# Side-chain chemistry of a minibinder for a CesT family chaperone

The target is a Tir chaperone protein (CesT) family protein from Succinivibrio.

Target sequence: MITDISEFKRLIKDTYPDMVETGNGVFSLSVESMILTIACVSDESNTIVFRAKIDSLDNIKRAGDLSKAALKGNFFWSGTDGAKLSIGPDNALYLTELRSVEEFLDAATLMSAVDEYVNTVSDWKIRSQQYA

Starting binder sequence: SVDLENFDWEDKDALRELRDWLQELIDEGIADLNEAIESGKVAEIMLELKRDDIYFLTKMKSYVKAMIAQ

Backbone model:
């Protein structure tokens, strides 16, 4: 059972040996043609963040309509999970998700969580193309 | 709180309610960000995410204000 960030960092490295640690508890994975960031909130917190870019709004003709859909999506999640859509200063749409390291028993549990997150990002990538 | 499931983007009264609700969320986000900064215990990546949330809400508020003005 994973009980702290140090154990989680070992689990990540064992599960995804090709990942890149960019420093400060931040990991970059290439999964299904996207770059997934997994970040530790701090060495003293058991909270981690999944983060991935959906698309730049600079590439989206109907960016206002996509932004409305993103706001609506946040409402669907506010009562059910920790996923959130946001737009950064780089004018790109991101999906972020907060998790506790205690959720992860082993590599299979971590891989399942990553797959679910990647599927959600992929769904939003497809949806965003409807506004291009 | 505003119901976005069946939101009427052409109803000016609904848009004004949404504008005000977005402002409440922005104010809450700023307070949360300030608390995280003052604690000195929150990682920079989390501060970045909190700033992105505020930026998104602010951008949405600007869109809503433009729709009201039309």

Nothing here was measured in an experiment: all structures and binding effects are computational predictions.

## The binder's N-terminal loop and second helix

Trial 1. Were the binder to take on L4R+M60A, the predicted result would be weaker binding. In the starting design, the binder's loop residue L4 lies against target L71 and F75, while M60, on its second helix, covers target S67, K68 and L71. The variant cannot be placed reliably on the target. Adding a charge and shortening a side chain could both spoil the nonpolar cover over target L71. The starting design remains the best design so far.

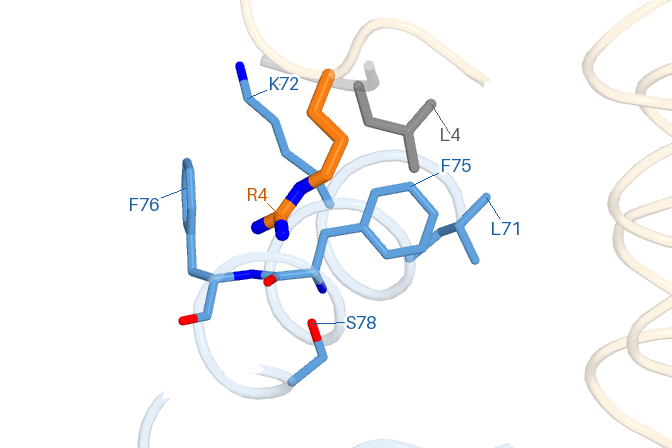
L4R near target L71, K72, F75 and F76, with the variant laid onto the earlier design's pose; the old side chain is gray, the new one orange and target residues blue. Only one of the repeated predictions is pictured each time, with dashes for its possible hydrogen bonds; the text follows the consensus of the predictions, so the two can differ.

Trial 2. In this binder, M46V+D53S reduces predicted binding. Binder M46 reaches target V41 and L98, whereas the shorter valine reaches only V41. Binder D53 forms a salt bridge, a pairing of opposite charges, with target K84; the neutral serine gives this up and merely grazes target S86. Either loss could account for the result.

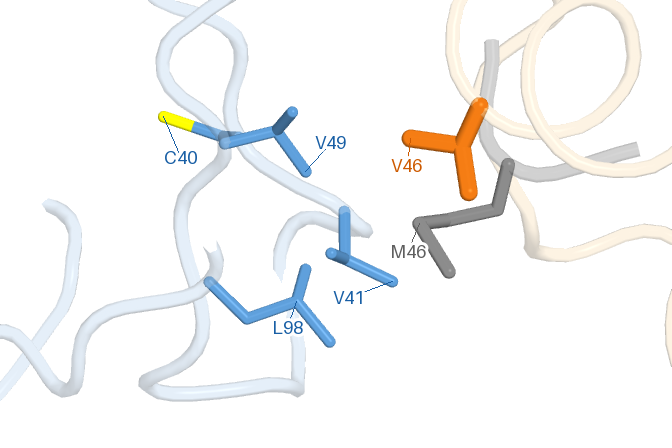
M46V beside target V41, V49 and L98.

Trial 3. For the Y55W+F56L variant, computed affinity falls sharply relative to the best design so far. Binder Y55 lies along target I87, G88 and P89, where a strand runs into a loop. Binder F56 sits between helix residues A70 and L71 and strand residues S86 and I87 of the target. No dependable complex emerges for the variant. Leucine may underfill that space, or tryptophan may be too bulky next door.

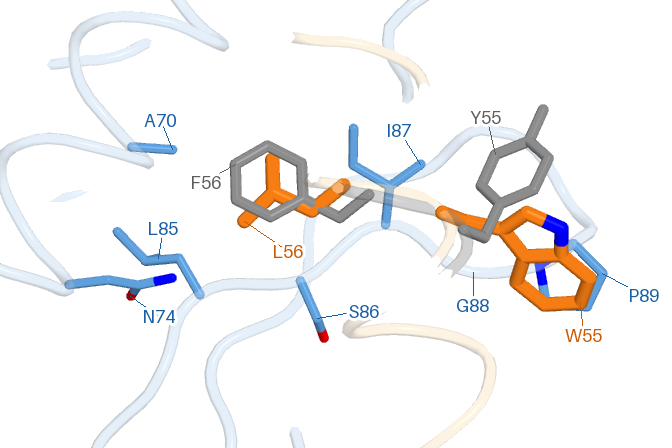
Y55W+F56L with target A70, N74 and L85 through P89.

Trial 4. Were the binder to adopt E5L+Y55F, essentially no change in binding would be expected. The binder's loop residue E5 only brushes target K72, while leucine rests against K72 and F75. Binder F55 keeps the tyrosine's contacts with target I87, G88 and P89, which suggests that the hydroxyl is dispensable. Extra contact does not always make a better design, and neither substitution is kept.

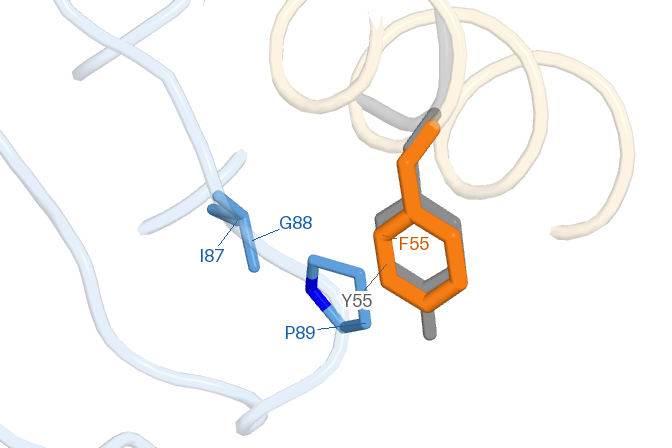
Y55F alongside target I87, G88 and P89.

Trial 5. In this binder, W9E+I45V greatly reduces modelled binding. The binder's loop residue W9 leans on target K68, and its helix residue I45 touches target A39. The variant's position is uncertain, so new contacts cannot be read. Glutamate might seem a natural partner for lysine, but lysine also has a hydrocarbon stem, which a broad aromatic ring can cover. The smaller valine may contribute to the loss too.

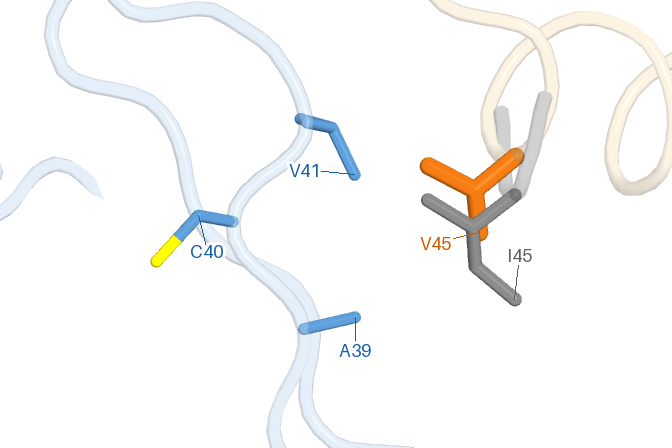
I45V near target A39, C40 and V41.

Trial 6. For the W21F+D53E variant, predicted affinity falls. W21, on the binder's first helix, has no consistent target contact, whereas phenylalanine meets target F75. Binder E53 preserves the aspartate's salt bridge and packing with target K84. These contacts do not explain the decline.

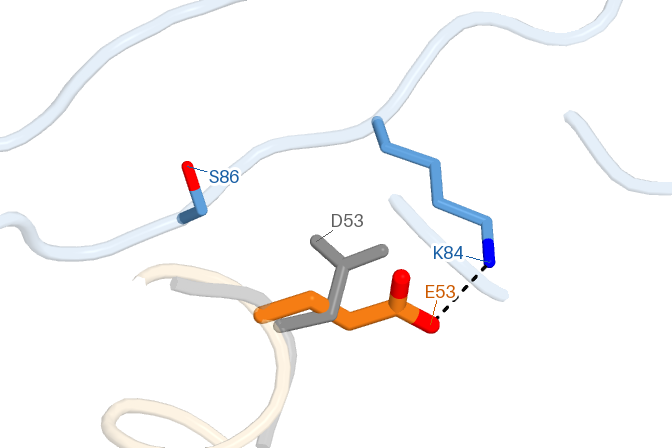
D53E with target K84 and S86.

Trial 7. Were the binder to take on L4H+L49P, the computed result would be weaker binding. Binder L4 contacts target L71 and F75, and binder L49 rests on the target's strand residues V49 and T96. The variant has no well-defined placement. Histidine is more polar than leucine, and proline lacks the backbone hydrogen-bond donor that a helix uses, so either could be responsible.

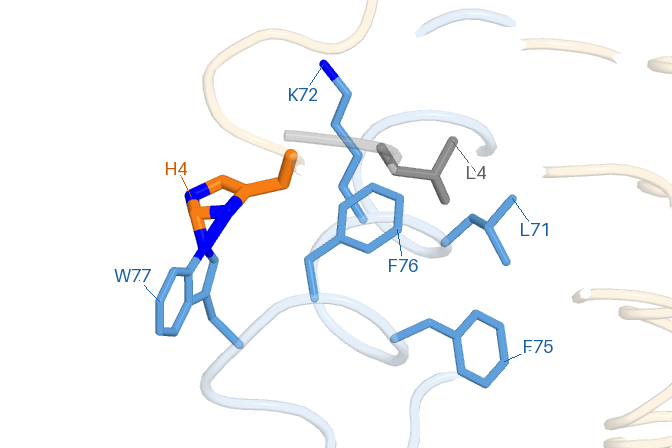
L4H near target L71, K72, F75 and F76.

## Between the target's I87 strand and the neighbouring helix

Trial 8. In this binder, Y55H+K59I boosts predicted binding. Binder H55 keeps the tyrosine's contact with target I87 but lets go of G88 and P89. Binder position 59 touches target I87 both before and after. Isoleucine plausibly suits that nonpolar neighbour better than charged lysine does, though the trial cannot separate the substitutions. Both are carried forward in the new best design so far.

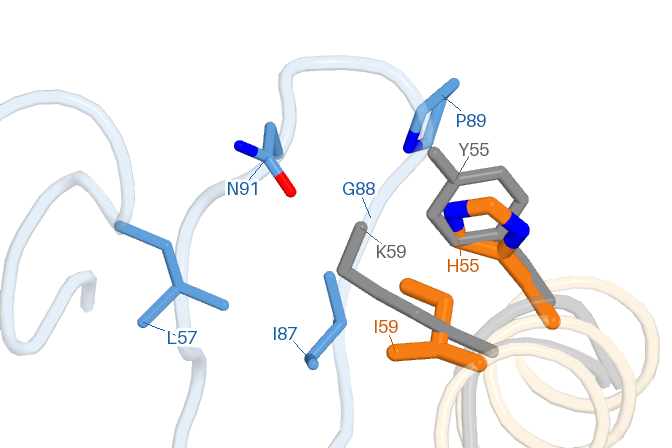
Y55H+K59I with target L57, I87, G88 and P89.

Trial 9. For the H55L+M60Y variant, modelled affinity drops steeply relative to that new design. Binder H55 touches target I87, and binder M60 fits against target S67, K68 and L71; afterwards, the partners have no trustworthy arrangement. A rigid tyrosine ring may not fit where flexible methionine does, although the leucine could also be at fault.

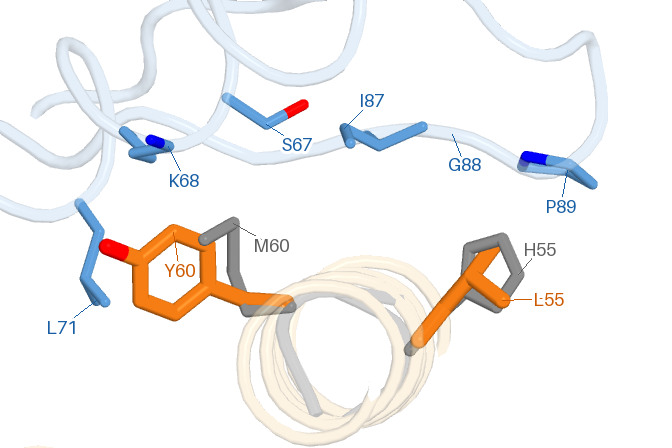
H55L+M60Y with target S67, K68, L71 and I87.

Trial 10. Were the binder to adopt F56M+M67D, binding would be expected to weaken. Binder M56 retains the ring's contacts with target A70, S86 and I87 but loses S67 and L71. Near the end of the binder's second helix, D67 trades methionine's packing against target K68 for a salt bridge. An exposed charge pair competes with water, so it may not repay the lost packing.

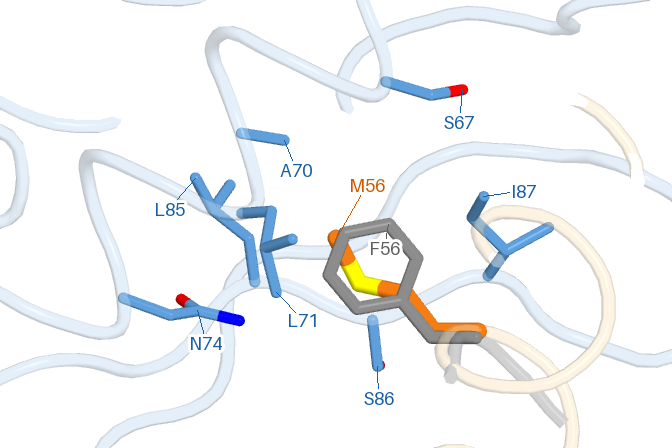
F56M among target S67, A70, L71, S86 and I87.

Trial 11. In this binder, L25D+F56I strongly reduces computed binding. Binder F56 spans target S67, A70, L71, S86 and I87, while L25, on the binder's first helix, has no persistent target contact in this design. Where the variant sits is unclear. Branched isoleucine is a poor copy of a flat ring, and aspartate might disturb the binder's own fold.

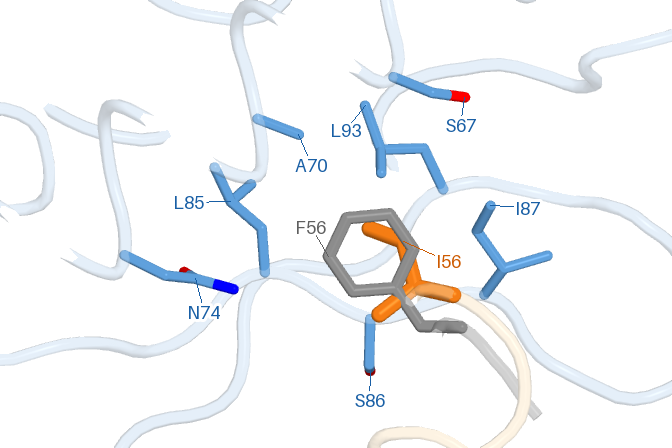
F56I among target S67, A70, N74, L85, I87 and L93.

Trial 12. For the D52Y+F56H variant, predicted affinity falls far below that of the best design so far. The substitutions remove binder D52, the salt-bridge partner of target R51, and put a smaller, polar ring where binder F56 meets target A70, L71 and I87. No reliable bound structure results. Both charge pairing and nonpolar fit may suffer.

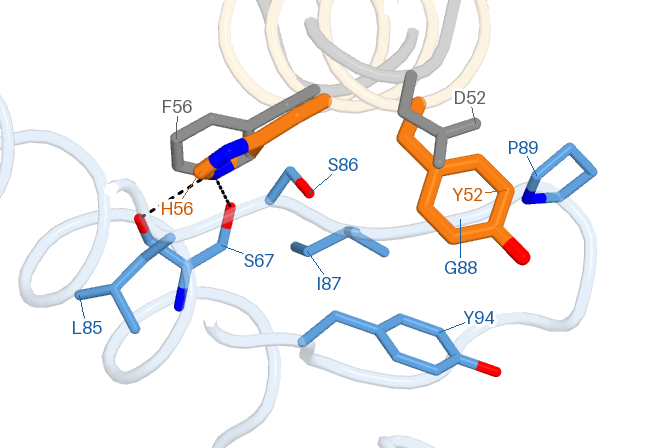
D52Y+F56H with target S67, L85 through P89 and Y94.

Trial 13. Were the binder to take on M46D+F56H, the modelled result would be a large loss of binding. Histidine again replaces the binder's phenylalanine between the target's helix and strand, while a charge arrives where binder M46 touches target V41 and L98. The binding geometry is left unresolved. Polar groups are costly to bury against nonpolar surfaces, which could matter at both sites.

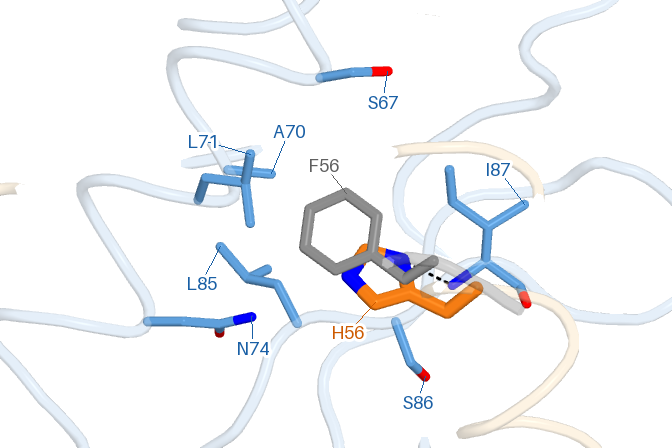
F56H among target S67, A70, L71, S86 and I87.

Trial 14. In this binder, W9D+L25F greatly reduces predicted binding. The binder loses the W9 ring that lies against target K68 and gains bulk at position 25, which had no stable target contact. The variant cannot be positioned with confidence. As in trial 5, an acid at position 9 accompanies a large loss, which suggests a role for tryptophan without isolating it.

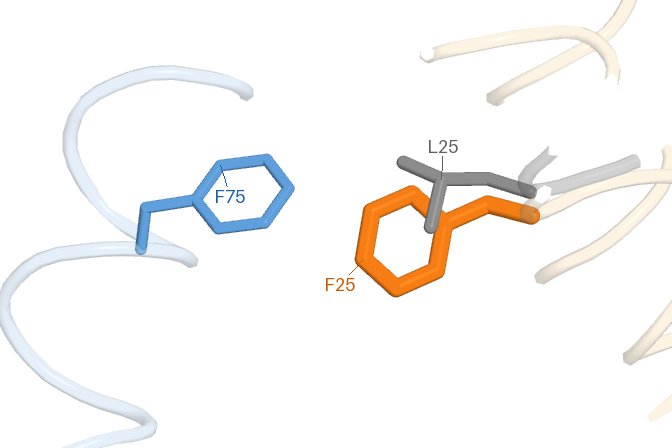
L25F near target F75.

Trial 15. For the H55R+M60V variant, computed affinity rises markedly. Whereas binder H55 touches only target I87, arginine stretches along I87, G88 and P89 and hydrogen-bonds to the I87 backbone. Its long stem and hydrogen-donating tip appear well matched to this strand end.

Binder V60 keeps methionine's contact with target S67 but loses K68 and L71, and elsewhere binder I45 gains contact with target V41. The added contacts may outweigh the lost ones, but neither substitution is tested alone. Both enter the best design so far.

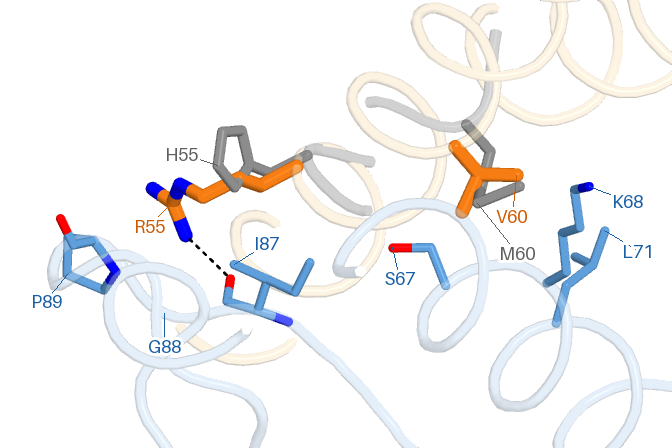
H55R+M60V with target S67, K68, L71, I87, G88 and P89.

Trial 16. Were the binder to adopt V60M+K65E, the predicted result would be improved binding. The binder's restored M60 reaches target L71 as well as S67. Binder F56 exchanges target L71 for N74, L85 and L93, as though settling further toward the strands, and binder Y63 loses target G64.

Binder position 65 has no lasting target contact as either lysine or glutamate, so any effect there is presumably indirect, perhaps through overall charge or helix stability. This variant becomes the best design so far.

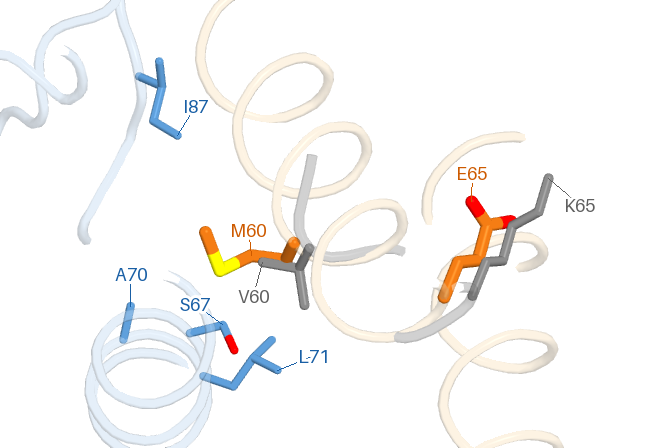
V60M+K65E with target S67, A70, L71 and I87.

## The target's strands and the P89 loop

Trial 17. In this binder, L49M+D52Y sharply reduces modelled binding. Binder M49 keeps leucine's contacts with target V49 and T96. Binder Y52 spreads over target I87, G88, P89 and Y94 but gives up the aspartate's salt bridge to target R51.

The effects travel across the interface. Binder E48 now pairs with target R51, binder R55 hydrogen-bonds to the backbone of target G88, and binder F56 meets target S67. Meanwhile, binder W21 and L25, which touch target F75 in the best design so far, lose that contact, and binder I45 leaves target V41. One reading is that the bulkier tyrosine shifts the binder at the expense of nonpolar contacts elsewhere.

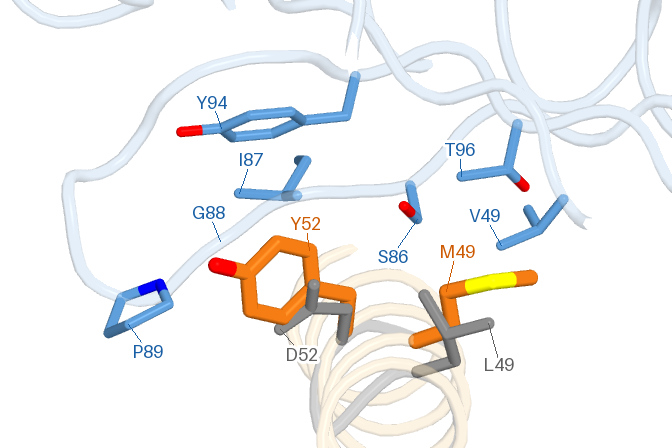
L49M+D52Y with target V49, I87, G88, P89, Y94 and T96.

Trial 18. For the T58I+I59K variant, predicted affinity stays about level. Neither residue at binder position 58 engages the target consistently, and binder K59 touches target L57 and I87 just as isoleucine does. Lysine's stem may serve well enough, a caution against crediting trial 8 to isoleucine alone. The substitutions are not kept.

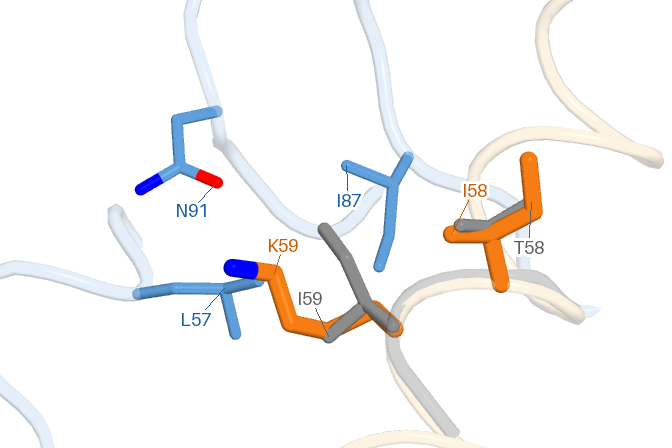
T58I+I59K near target L57, I87 and N91.

Trial 19. Were the binder to take on L18Y+R55K, a large loss of binding would be expected. L18, on the binder's first helix, only skims target L71, while binder R55 lies along target I87 through P89 and bonds to the backbone. The variant yields no dependable complex. Lysine keeps the charge but lacks arginine's flat, branched tip, and tyrosine could crowd its surroundings, so the cause remains open.

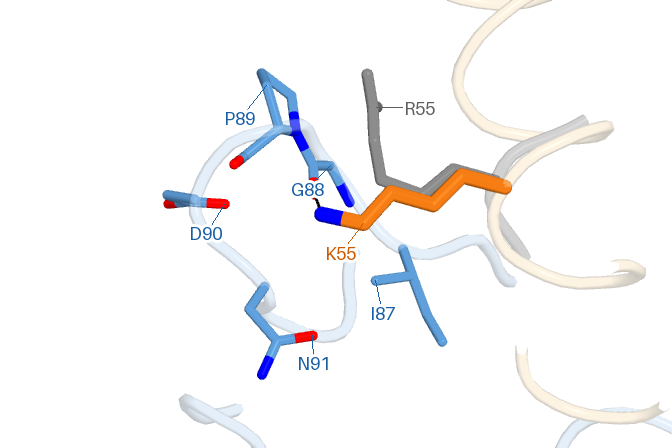
R55K beside target I87 through N91.

## The interface as a whole

The best design overall is the one from trial 16. It differs from the start by Y55R+K59I+K65E, is predicted to bind far better, and has a confidently modelled interface.

Final binder sequence: SVDLENFDWEDKDALRELRDWLQELIDEGIADLNEAIESGKVAEIMLELKRDDIRFLTIMKSYVEAMIAQ

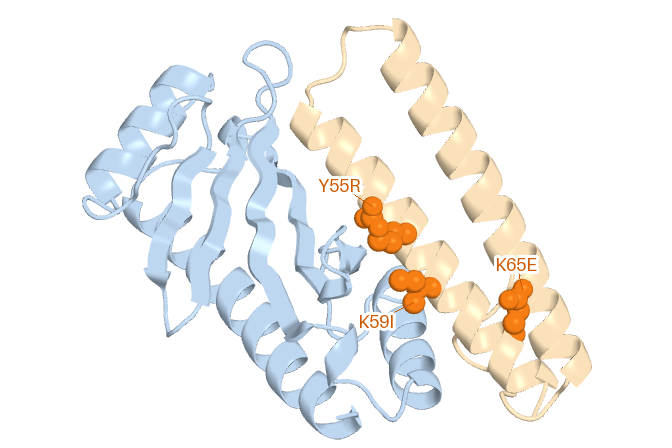
The whole final complex, with the target pale blue, the binder pale orange and the side chains that differ from the start as orange spheres.

Because the substitutions come in pairs, preferences at single positions are inferences. At the centre of the binder's second helix, the predictions favor F56, seated among target A70, N74, L85, S86, I87 and L93. Every variant with leucine, methionine, isoleucine or histidine there fares worse. They favor arginine at binder position 55, where it both covers the target's strand end and bonds to the I87 backbone. Tyrosine, phenylalanine and histidine are workable there, while tryptophan, leucine and lysine appear only in much poorer variants.

Around that centre, the predictions favor methionine at binder position 60, with valine tolerated, and either isoleucine or lysine at 59. They favor the binder's short acids D52 and D53 opposite target R51 and K84. Nonpolar side chains complete the interface: binder I45, M46 and L49 against target V41, V49 and T96, and binder L4, W9, W21 and L25 against target K68, L71 and F75.

The changes to avoid, by these predictions, are charges at binder positions 4, 9, 25 and 46, proline within the second helix, tyrosine at 52, and alanine or tyrosine at 60.